Interviewer: How does a small protein grip a surface that mixes long, charged side chains with oily patches? This site, on a putative pre-16S rRNA nuclease from Anaeromyxobacter sp., poses that problem.

The target sequence is MRYLGLDLGRARIGLALADDVLRTARPLSVVRHRTREADLASIAATLREWEVGTAVVGLPLNMDGSEGASARYARAFAEELARATGVPVELFDERLSTFEAESRLREQGFSARELRGRVDAEAAAVILQGWLDGRHA

The starting minibinder is MKLTVHFGFYRSEEEAKKMKKIMEKILKAYKNGEMKEGKSKVKLLSYSVDVIEDSKGRYWARGILIVDTDDEDEVIDFGNEIYRDLFKAESQ

Here is the predicted structure of the unmutated complex.
Amino acid sequence: MRYLGLDLGRARIGLALADDVLRTARPLSVVRHRTREADLASIAATLREWEVGTAVVGLPLNMDGSEGASARYARAFAEELARATGVPVELFDERLSTFEAESRLREQGFSARELRGRVDAEAAAVILQGWLDGRHA
Amino acid sequence: MKLTVHFGFYRSEEEAKKMKKIMEKILKAYKNGEMKEGKSKVKLLSYSVDVIEDSKGRYWARGILIVDTDDEDEVIDFGNEIYRDLFKAESQ
């Protein structure tokens, strides 16, 4: 079975892929945000292409664990994606995953502008790997 | 513009070094204009690949690429082609 991880950003959506054989997540692609409908269609096409059985959407909780606007958006997106595709969609706390990827990229001297487009797929991979690791604990 | 590609979550440095060799082969082909199936018109000017370790003891192959465009959308599309190629190569 294959799994797709999603990191929903304002301008871009990061995608990552994993399967049960390797049990390791890999960056797959970045999708430029257009409209919600276009984003859903692009993700649905990716689910079909890779024969994904479960999608995992990052849940960007506030530091205190509460849900803000971004977390509510992610939850609504996950619900709509599941409805539109019939693929099970789960939410996963992403608070720690984006920080590690951004820290490593900042150590390489990249500007904030250069970082935004390139951390999304890595962040999605960290999210998906965290979800996989929790399943096999 | 700089583009960084991470391909990872290896449990051993040896596995990441194998991916580093695969990434170098693919990037060399891009730099030499030998990638026939790609749609991107972005030119890869230079690259370097190393192995890095994250804070949880997992290893990544990291490519740092210099490309001939500053158009963010073109850079994203190019990166997506590279990720697809890396995934296919590892899966074989």
């Amino acid at each position: 079975m294959r799994y797709l991880g999603l990191d929903l950003g304002r301008a871009r959506i990061g995608l990552a892929l994993a399967d049960d054989v390797l049990r390791t997540a890999r960056p797959l692609s970045v999708v430029r945000h257009r409209t919600r409908e276009a984003d859903l269609a692009s993700i649905a096409a990716t689910l079909r292409e890779w024969e994904v059985g479960t999608a995992v959407v990052g849940l960007p909780l506030n530091m205190d664990g509460s849900e803000g606007a971004s977390a509510r958006y992610a939850r609504a997106f996950a619900e709509e994606l599941a409805r539109a595709t019939g693929v099970p969609v789960e939410l996963f706390d992403e608070r720690l995953s984006t920080f590690e990827a951004e820290s490593r990229l900042r150590e390489q001297g990249f500007s904030a502008r250069e970082l935004r487009g390139r951390v999304d797929a890595e962040a999605a991979a960290v999210i998906l790997q965290g979800w996989l690791d929790g399943r096999h604990a | 513009m700089k583009l960084t590609v991470h391909f990872g979550f290896y449990r051993s440095e040896e596995e990441a070094k194998k991916m580093k060799k695969i990434m170098e082969k693919i990037l060399k082909a891009y730099k030499n204009g030998e990638m026939k199936e790609g749609k991107s018109k972005v030119k890869l000017l230079s690259y370097s690949v190393d192995v890095i370790e994250d804070s949880k003891g997992r290893y990544w192959a990291r490519g740092i690429l210099i490309v001939d465009t500053d158009d963010e959308d073109e850079v994203i599309d190019f990166g997506n082609e590279i990720y697809r190629d890396l995934f296919k190569a590892e899966s074989q």

Designer: Buried charges need partners, and oily groups need a close fit. Every structure and outcome here is computed, with no affinity measured. The starting design has no reliably predicted position on the target.

Interviewer: What does Leu3Gln/Phe87Asn do to the binder?

Designer: It is expected to be a weaker binder. Hydrophobic residues in the first strand and second helix turn polar, but neither version docks convincingly, so contacts cannot explain the loss.

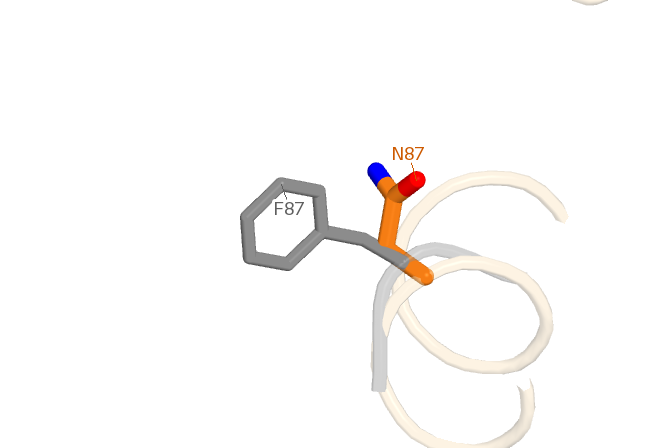
Phe87Asn, with the old binder overlaid on the new pose, uses gray for the old side chain and orange for the new, while target residues, blue in the close-ups, are too distant to appear. Dashes in these pictures mark polar contacts in a single prediction; the description keeps to bonds found in a majority of the models.

Interviewer: And Phe9Met/Glu72Gln/Ile76Ala?

Designer: Weaker binding than the start is predicted. These swaps make a loop residue more flexible and take charge and bulk from the second helix. The placement stays uncertain.

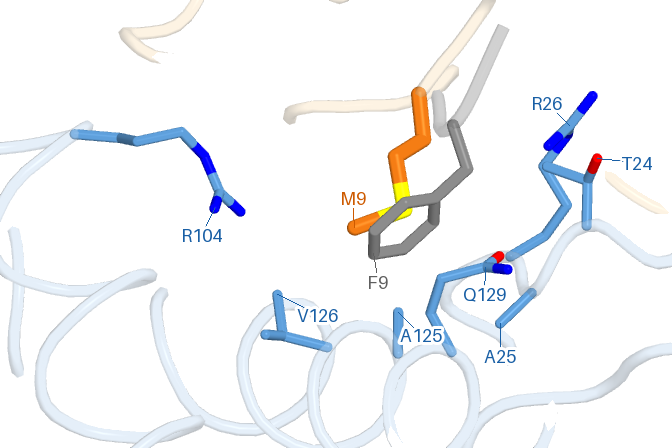
Phe9Met is shown with target residues including Thr24, Arg26 and Arg104.

Interviewer: What about Phe9Leu alone?

Designer: This is expected to be a stronger binder, and it becomes the working design. A credible pose appears, with Leu9 grazing the target's Thr24, Arg26 and Arg104. Its compact, branched shape may suit the loop better, though such light contacts explain little.

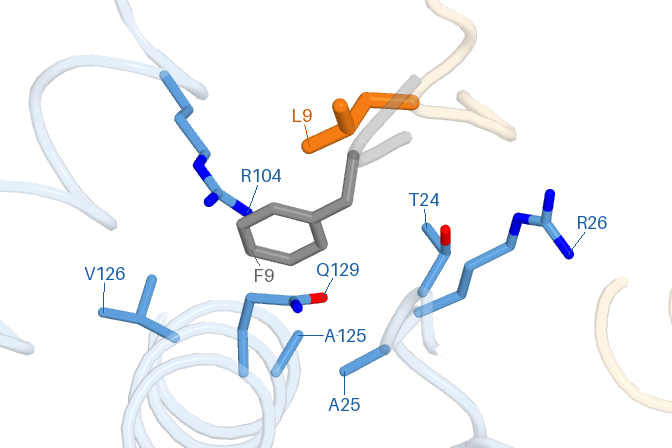
Phe9Leu is shown with target residues including Thr24, Arg26 and Arg104.

Interviewer: How does Tyr10Lys/Asp54Glu compare with that?

Designer: A much weaker binder is expected. Loop residue Tyr10 lies against the target's Arg26, while Asp54, in the second strand, brushes its Glu107. The pose becomes unreliable, perhaps because lysine brings a positive charge beside arginine.

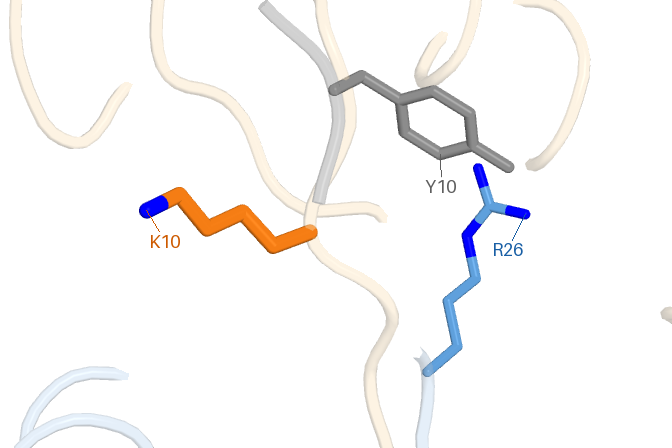
Tyr10Lys is overlaid on the earlier pose beside target Arg26.

Interviewer: And Leu9Phe/Asp73Gly/Ile76Phe?

Designer: Predicted binding is far weaker, with no dependable pose. Besides undoing the loop swap, this removes Asp73's salt bridge to target Arg32 and enlarges Ile76, which rests on target Val30 and Gly117. Any of these could be responsible.

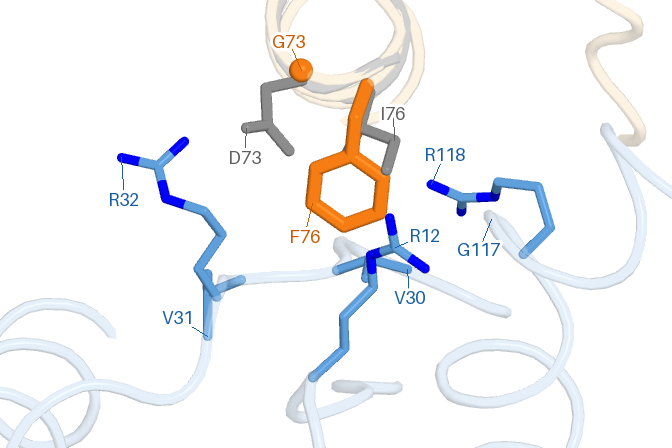
Ile76Phe and Asp73Gly are overlaid on the earlier pose near target Arg12, Val30 and Arg32.

Interviewer: What happens with Asn80Gln?

Designer: It is expected to bind much more weakly. From the second helix, Asn80 touches the target's Ser29 and hydrogen-bonds to its Val30 backbone and Arg118. Glutamine keeps the amide, yet docking becomes uncertain, suggesting that the extra carbon misplaces it.

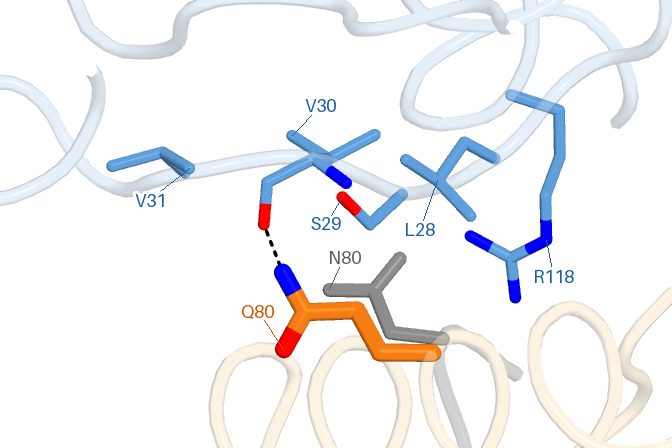
Asn80Gln is shown with target residues including Ser29, Val30 and Arg118.

Interviewer: And Phe7Trp, in the first strand?

Designer: The prediction is a weaker binder. Phe7 leans on target Arg26, and with tryptophan no clear pose remains. The larger ring may not fit.

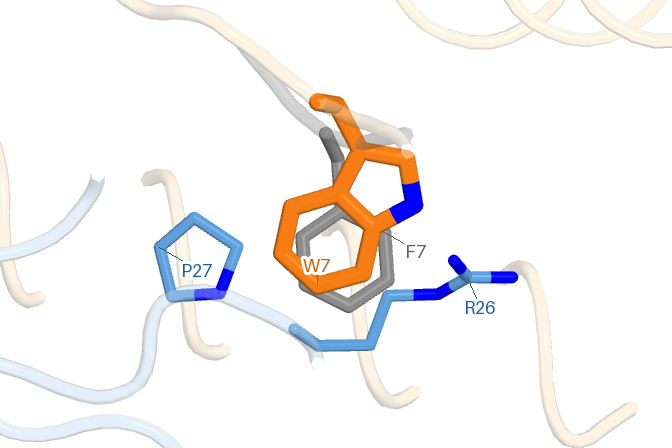
Phe7Trp is shown with target Arg26 and Pro27.

Interviewer: What about Tyr10Asp?

Designer: Far weaker binding is expected. An acid could pair with target Arg26, but the design loses its defined placement. With the lysine design, this suggests that the ring's broad surface serves better here than either charge.

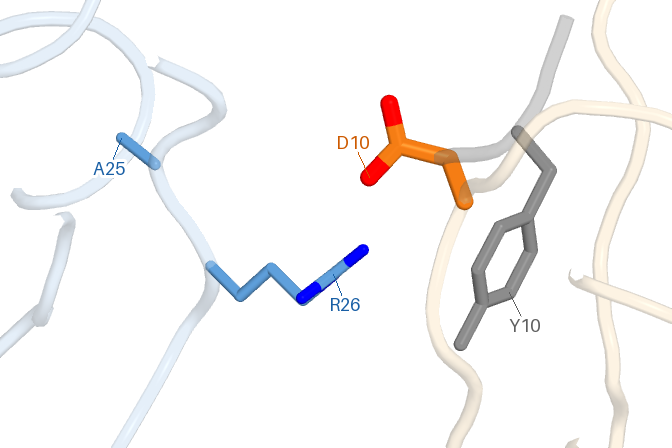
Tyr10Asp is overlaid on the earlier pose beside target Ala25 and Arg26.

Interviewer: And Glu90Ala, late in the second helix?

Designer: It should be a much weaker binder, by prediction. Alanine cannot make Glu90's salt bridge to target Arg26, and the pose is no longer trustworthy.

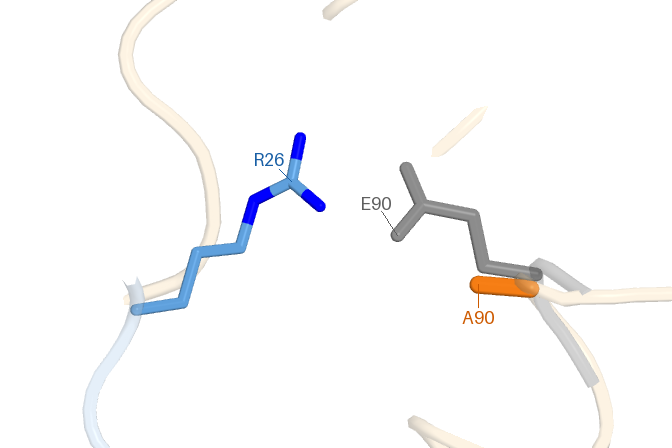
Glu90Ala is overlaid on the earlier pose beside target Arg26.

Interviewer: How about Glu90Leu?

Designer: This too is expected to be far weaker, and it docks without confidence. Leucine offers bulk but no charge, so the salt bridge is probably what matters.

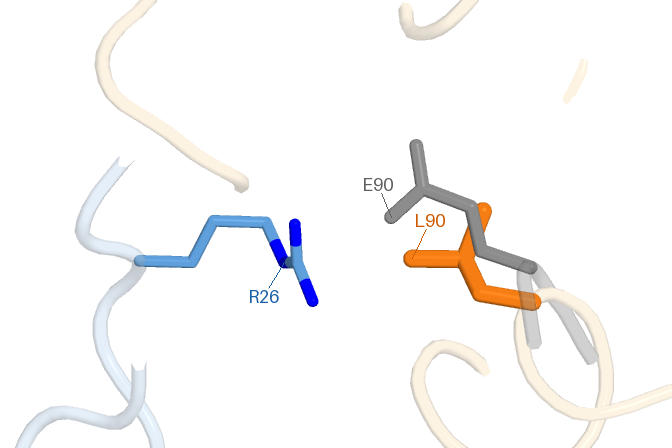
Glu90Leu is shown with target Arg26.

Interviewer: What of Lys2Val/Arg62His/Glu90Pro?

Designer: A much weaker binder is predicted, without a settled pose. Lys2 only skims the target's Gly109 and Glu114, but Arg62, in the third strand, hydrogen-bonds to its Gln108 backbone, and histidine is shorter. Proline also removes the Glu90 bridge, which could suffice.

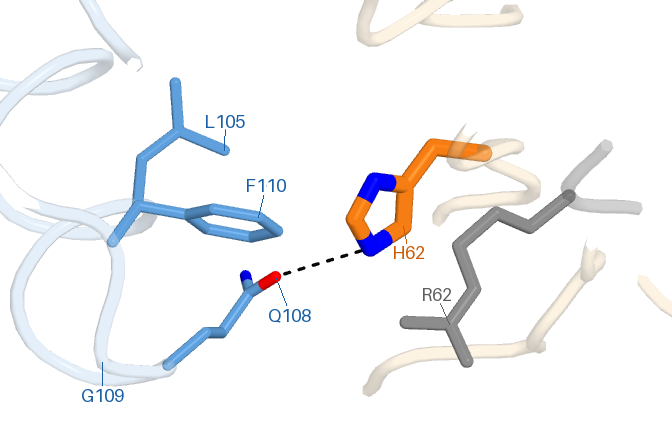
Arg62His is shown with target residues including Gln108 and Phe110.

Interviewer: And Ile52Leu/Lys88Pro?

Designer: Expected binding weakens, and the placement becomes doubtful. In the second strand, Ile52 meets target Gln108. Lys88 pairs with target Glu49 and lies against its Trp50. Proline removes that charge and may distort the helix, though the swaps cannot be separated.

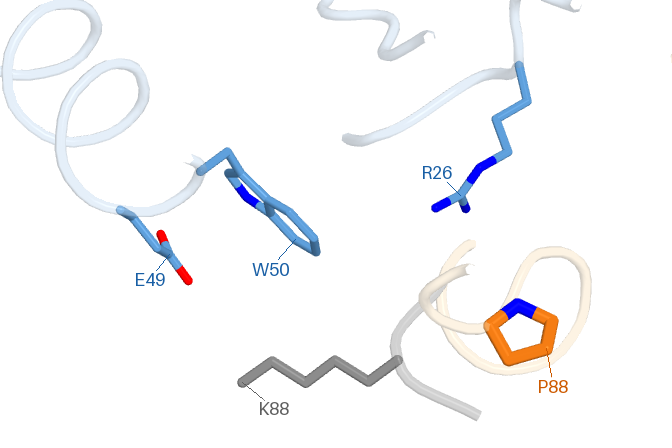
Lys88Pro is shown with target Arg26, Glu49 and Trp50.

Interviewer: What does Gly8Glu/Asp73Asn give?

Designer: A far weaker binder is expected, with no reliable pose. The backbone of Gly8 hydrogen-bonds to target Arg26, and a side chain might strain that loop. Asparagine also lacks the charge that pairs with target Arg32.

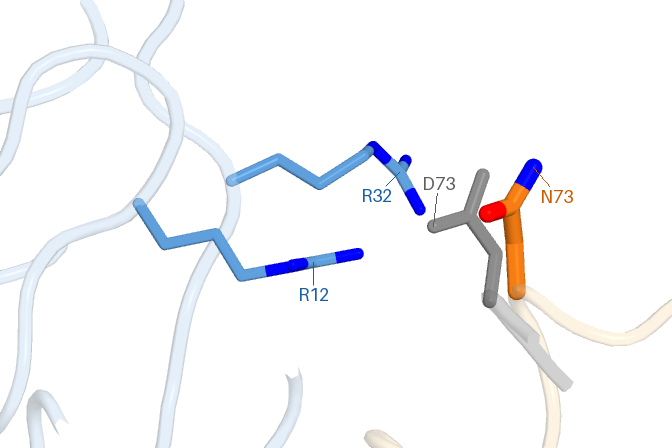
Asp73Asn is overlaid on the earlier pose beside target Arg12 and Arg32.

Interviewer: And Gly8Trp/Ile76Gln?

Designer: Modelled binding is much weaker, and docking is again uncertain. Tryptophan may crowd the loop, while glutamine puts a polar group where isoleucine covers the target's oily Val30.

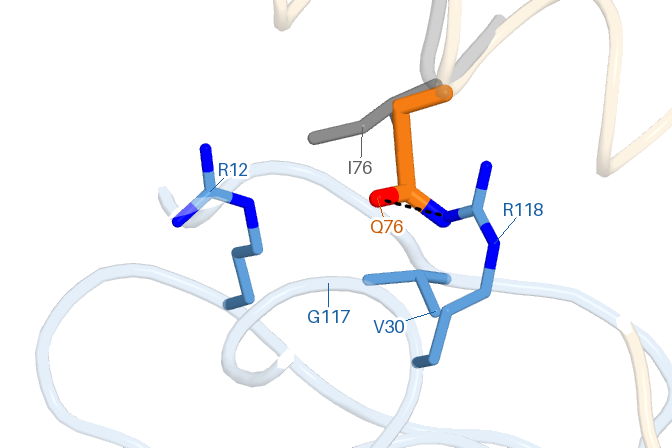
Ile76Gln is shown with target residues including Val30 and Gly117.

Interviewer: How does Lys2Arg/Ile76Leu fare?

Designer: It is expected to be a weaker binder. Arg2 gains a salt bridge to target Glu114, and Leu76 keeps target Val30 while exchanging Gly117 for Arg32. Binder Arg58 also pairs with target Asp133. However, binder Met1 and Asp70 lose target Arg113, and binder Tyr83 loses target Arg118, which may outweigh the gains.

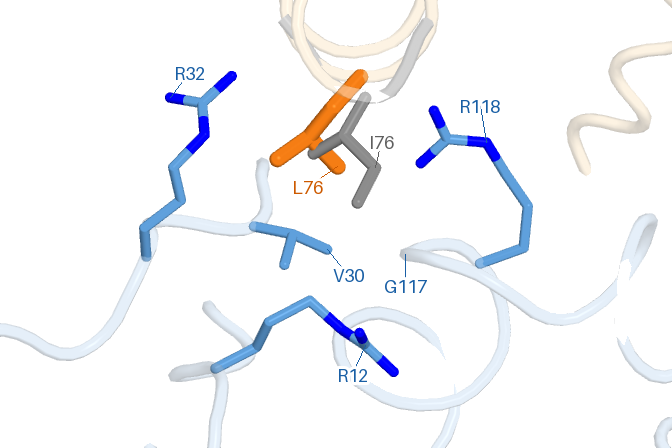
Ile76Leu is shown with target residues including Val30, Arg32 and Gly117.

Interviewer: What about His6Ser/Ile52Tyr?

Designer: A much stronger binder is predicted, so both swaps enter the working design. In the first strand, Ser6 keeps histidine's contact with target Phe110 but hydrogen-bonds to target Gln108 instead of Glu122. Tyr52, like isoleucine, rests against that glutamine. Binder Leu9 settles onto target Thr24 and binder Asp73 pairs with target Arg12, although Tyr10 leaves target Arg26. A smaller residue and a larger one may together seat the sheet better.

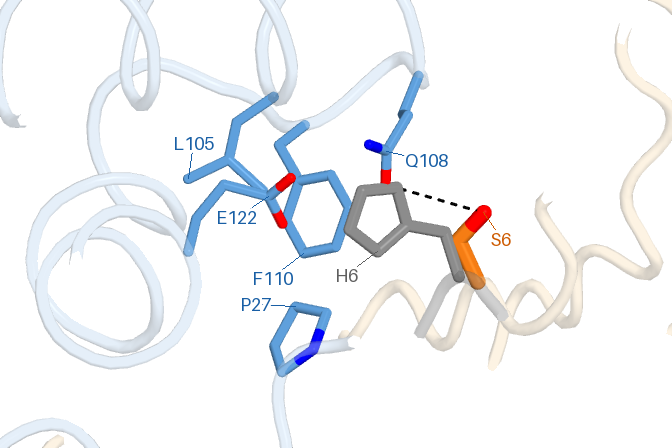
His6Ser is shown with target residues including Gln108, Phe110 and Glu122.

Interviewer: From there, what does Leu3Arg/Ser6Tyr do?

Designer: Expected binding is far weaker. Leu3 hardly reaches target Glu114, whereas Arg3 hydrogen-bonds to the target's Gly117 backbone. Tyr6 exchanges target Gln108 and Phe110 for Glu122. The binder shifts, and although Leu9 gains target Ala125 and Gln129, Lys2 and Thr4 lose bonds to target Glu114. The added bulk may displace the strand.

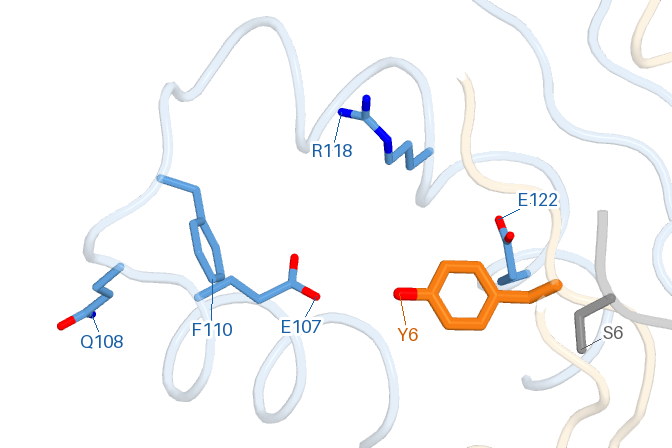
Ser6Tyr is shown with target residues including Gln108, Phe110 and Glu122.

Interviewer: And Ser6Gln/Tyr52Ile/Phe87Trp?

Designer: This is expected to be a much weaker binder, in a shifted pose. Gln6 also moves to target Glu122, and Ile52 makes no lasting contact. Trp87 keeps the target's Leu17, Arg26 and Trp50 but loses its Pro27 and Leu28. Position 6 may prefer a small residue, though no design isolates it.

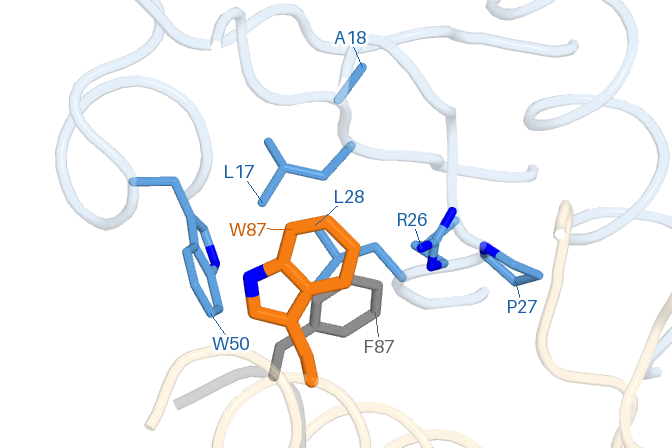
Phe87Trp is shown with target residues including Leu17, Pro27, Leu28 and Trp50.

Interviewer: What about Thr4Phe/Arg58Tyr/Gly79Leu?

Designer: Stronger binding is predicted, and these swaps are kept. Phe4 gives up threonine's hydrogen bonds to target Glu114 and nestles among the target's Leu105, Phe110 and Arg118. Positions 58 and 79 previously make no consistent contact. Now Tyr58, in the third strand, hydrogen-bonds to target Gln129 and Asp133, while Leu79, in the second helix, covers target Val119 and Asp120. The pose shifts, with Ser6 bonding to target Glu122 and Tyr52 leaving target Gln108. Together the swaps plausibly bury more surface.

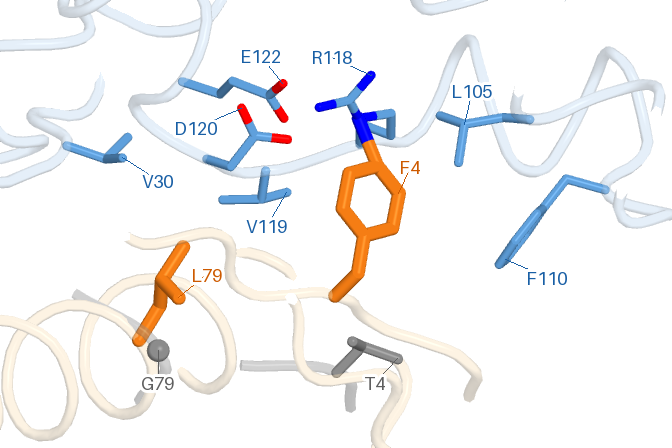
Thr4Phe and Gly79Leu are shown with target residues including Leu105, Phe110, Val119 and Asp120.

Interviewer: Which design comes out best overall?

Designer: That last one, carrying Thr4Phe/His6Ser/Phe9Leu/Ile52Tyr/Arg58Tyr/Gly79Leu. Its interface is confidently modelled, and it is expected to be a far stronger binder than the start.

Its sequence is MKLFVSFGLYRSEEEAKKMKKIMEKILKAYKNGEMKEGKSKVKLLSYSVDVYEDSKGYYWARGILIVDTDDEDEVIDFLNEIYRDLFKAESQ

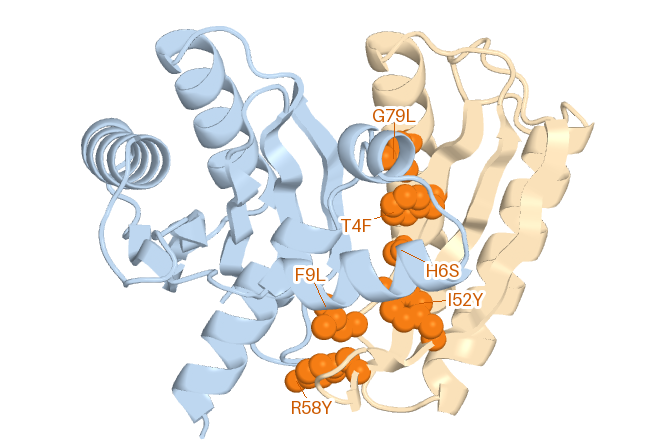
The final complex has the target pale blue, the binder pale orange and side chains differing from the start as orange spheres.

Interviewer: So what does this target want from a binder?

Designer: The predictions favor surrounding target Arg26 with the binder's aromatic Phe7, Tyr10 and Phe87 and its acidic Glu90, with compact Leu9 in the adjoining loop. Along the binder's helix, they favor acids at 72 and 73 facing target Arg12 and Arg32, branched hydrophobic residues at 76 and 79, short Asn80 reaching the target's Val30 backbone, and Tyr83 over its Pro27 to Ser29.

On the binder's sheet, they favor Phe4 in the target's Leu105 and Phe110 patch, Ser6 and Tyr52 bonding to its Glu122, Tyr58 reaching its Gln129 and Asp133, and Arg62 meeting its Gln108. Several of these preferences rest on grouped swaps or on contacts alone.

The predictions argue most directly against enlarging the binder's Phe7, lengthening Asn80, making Tyr10 acidic or removing Glu90's charge. More tentatively, they discourage bulk at 6, a side chain at 8 and proline in the second helix.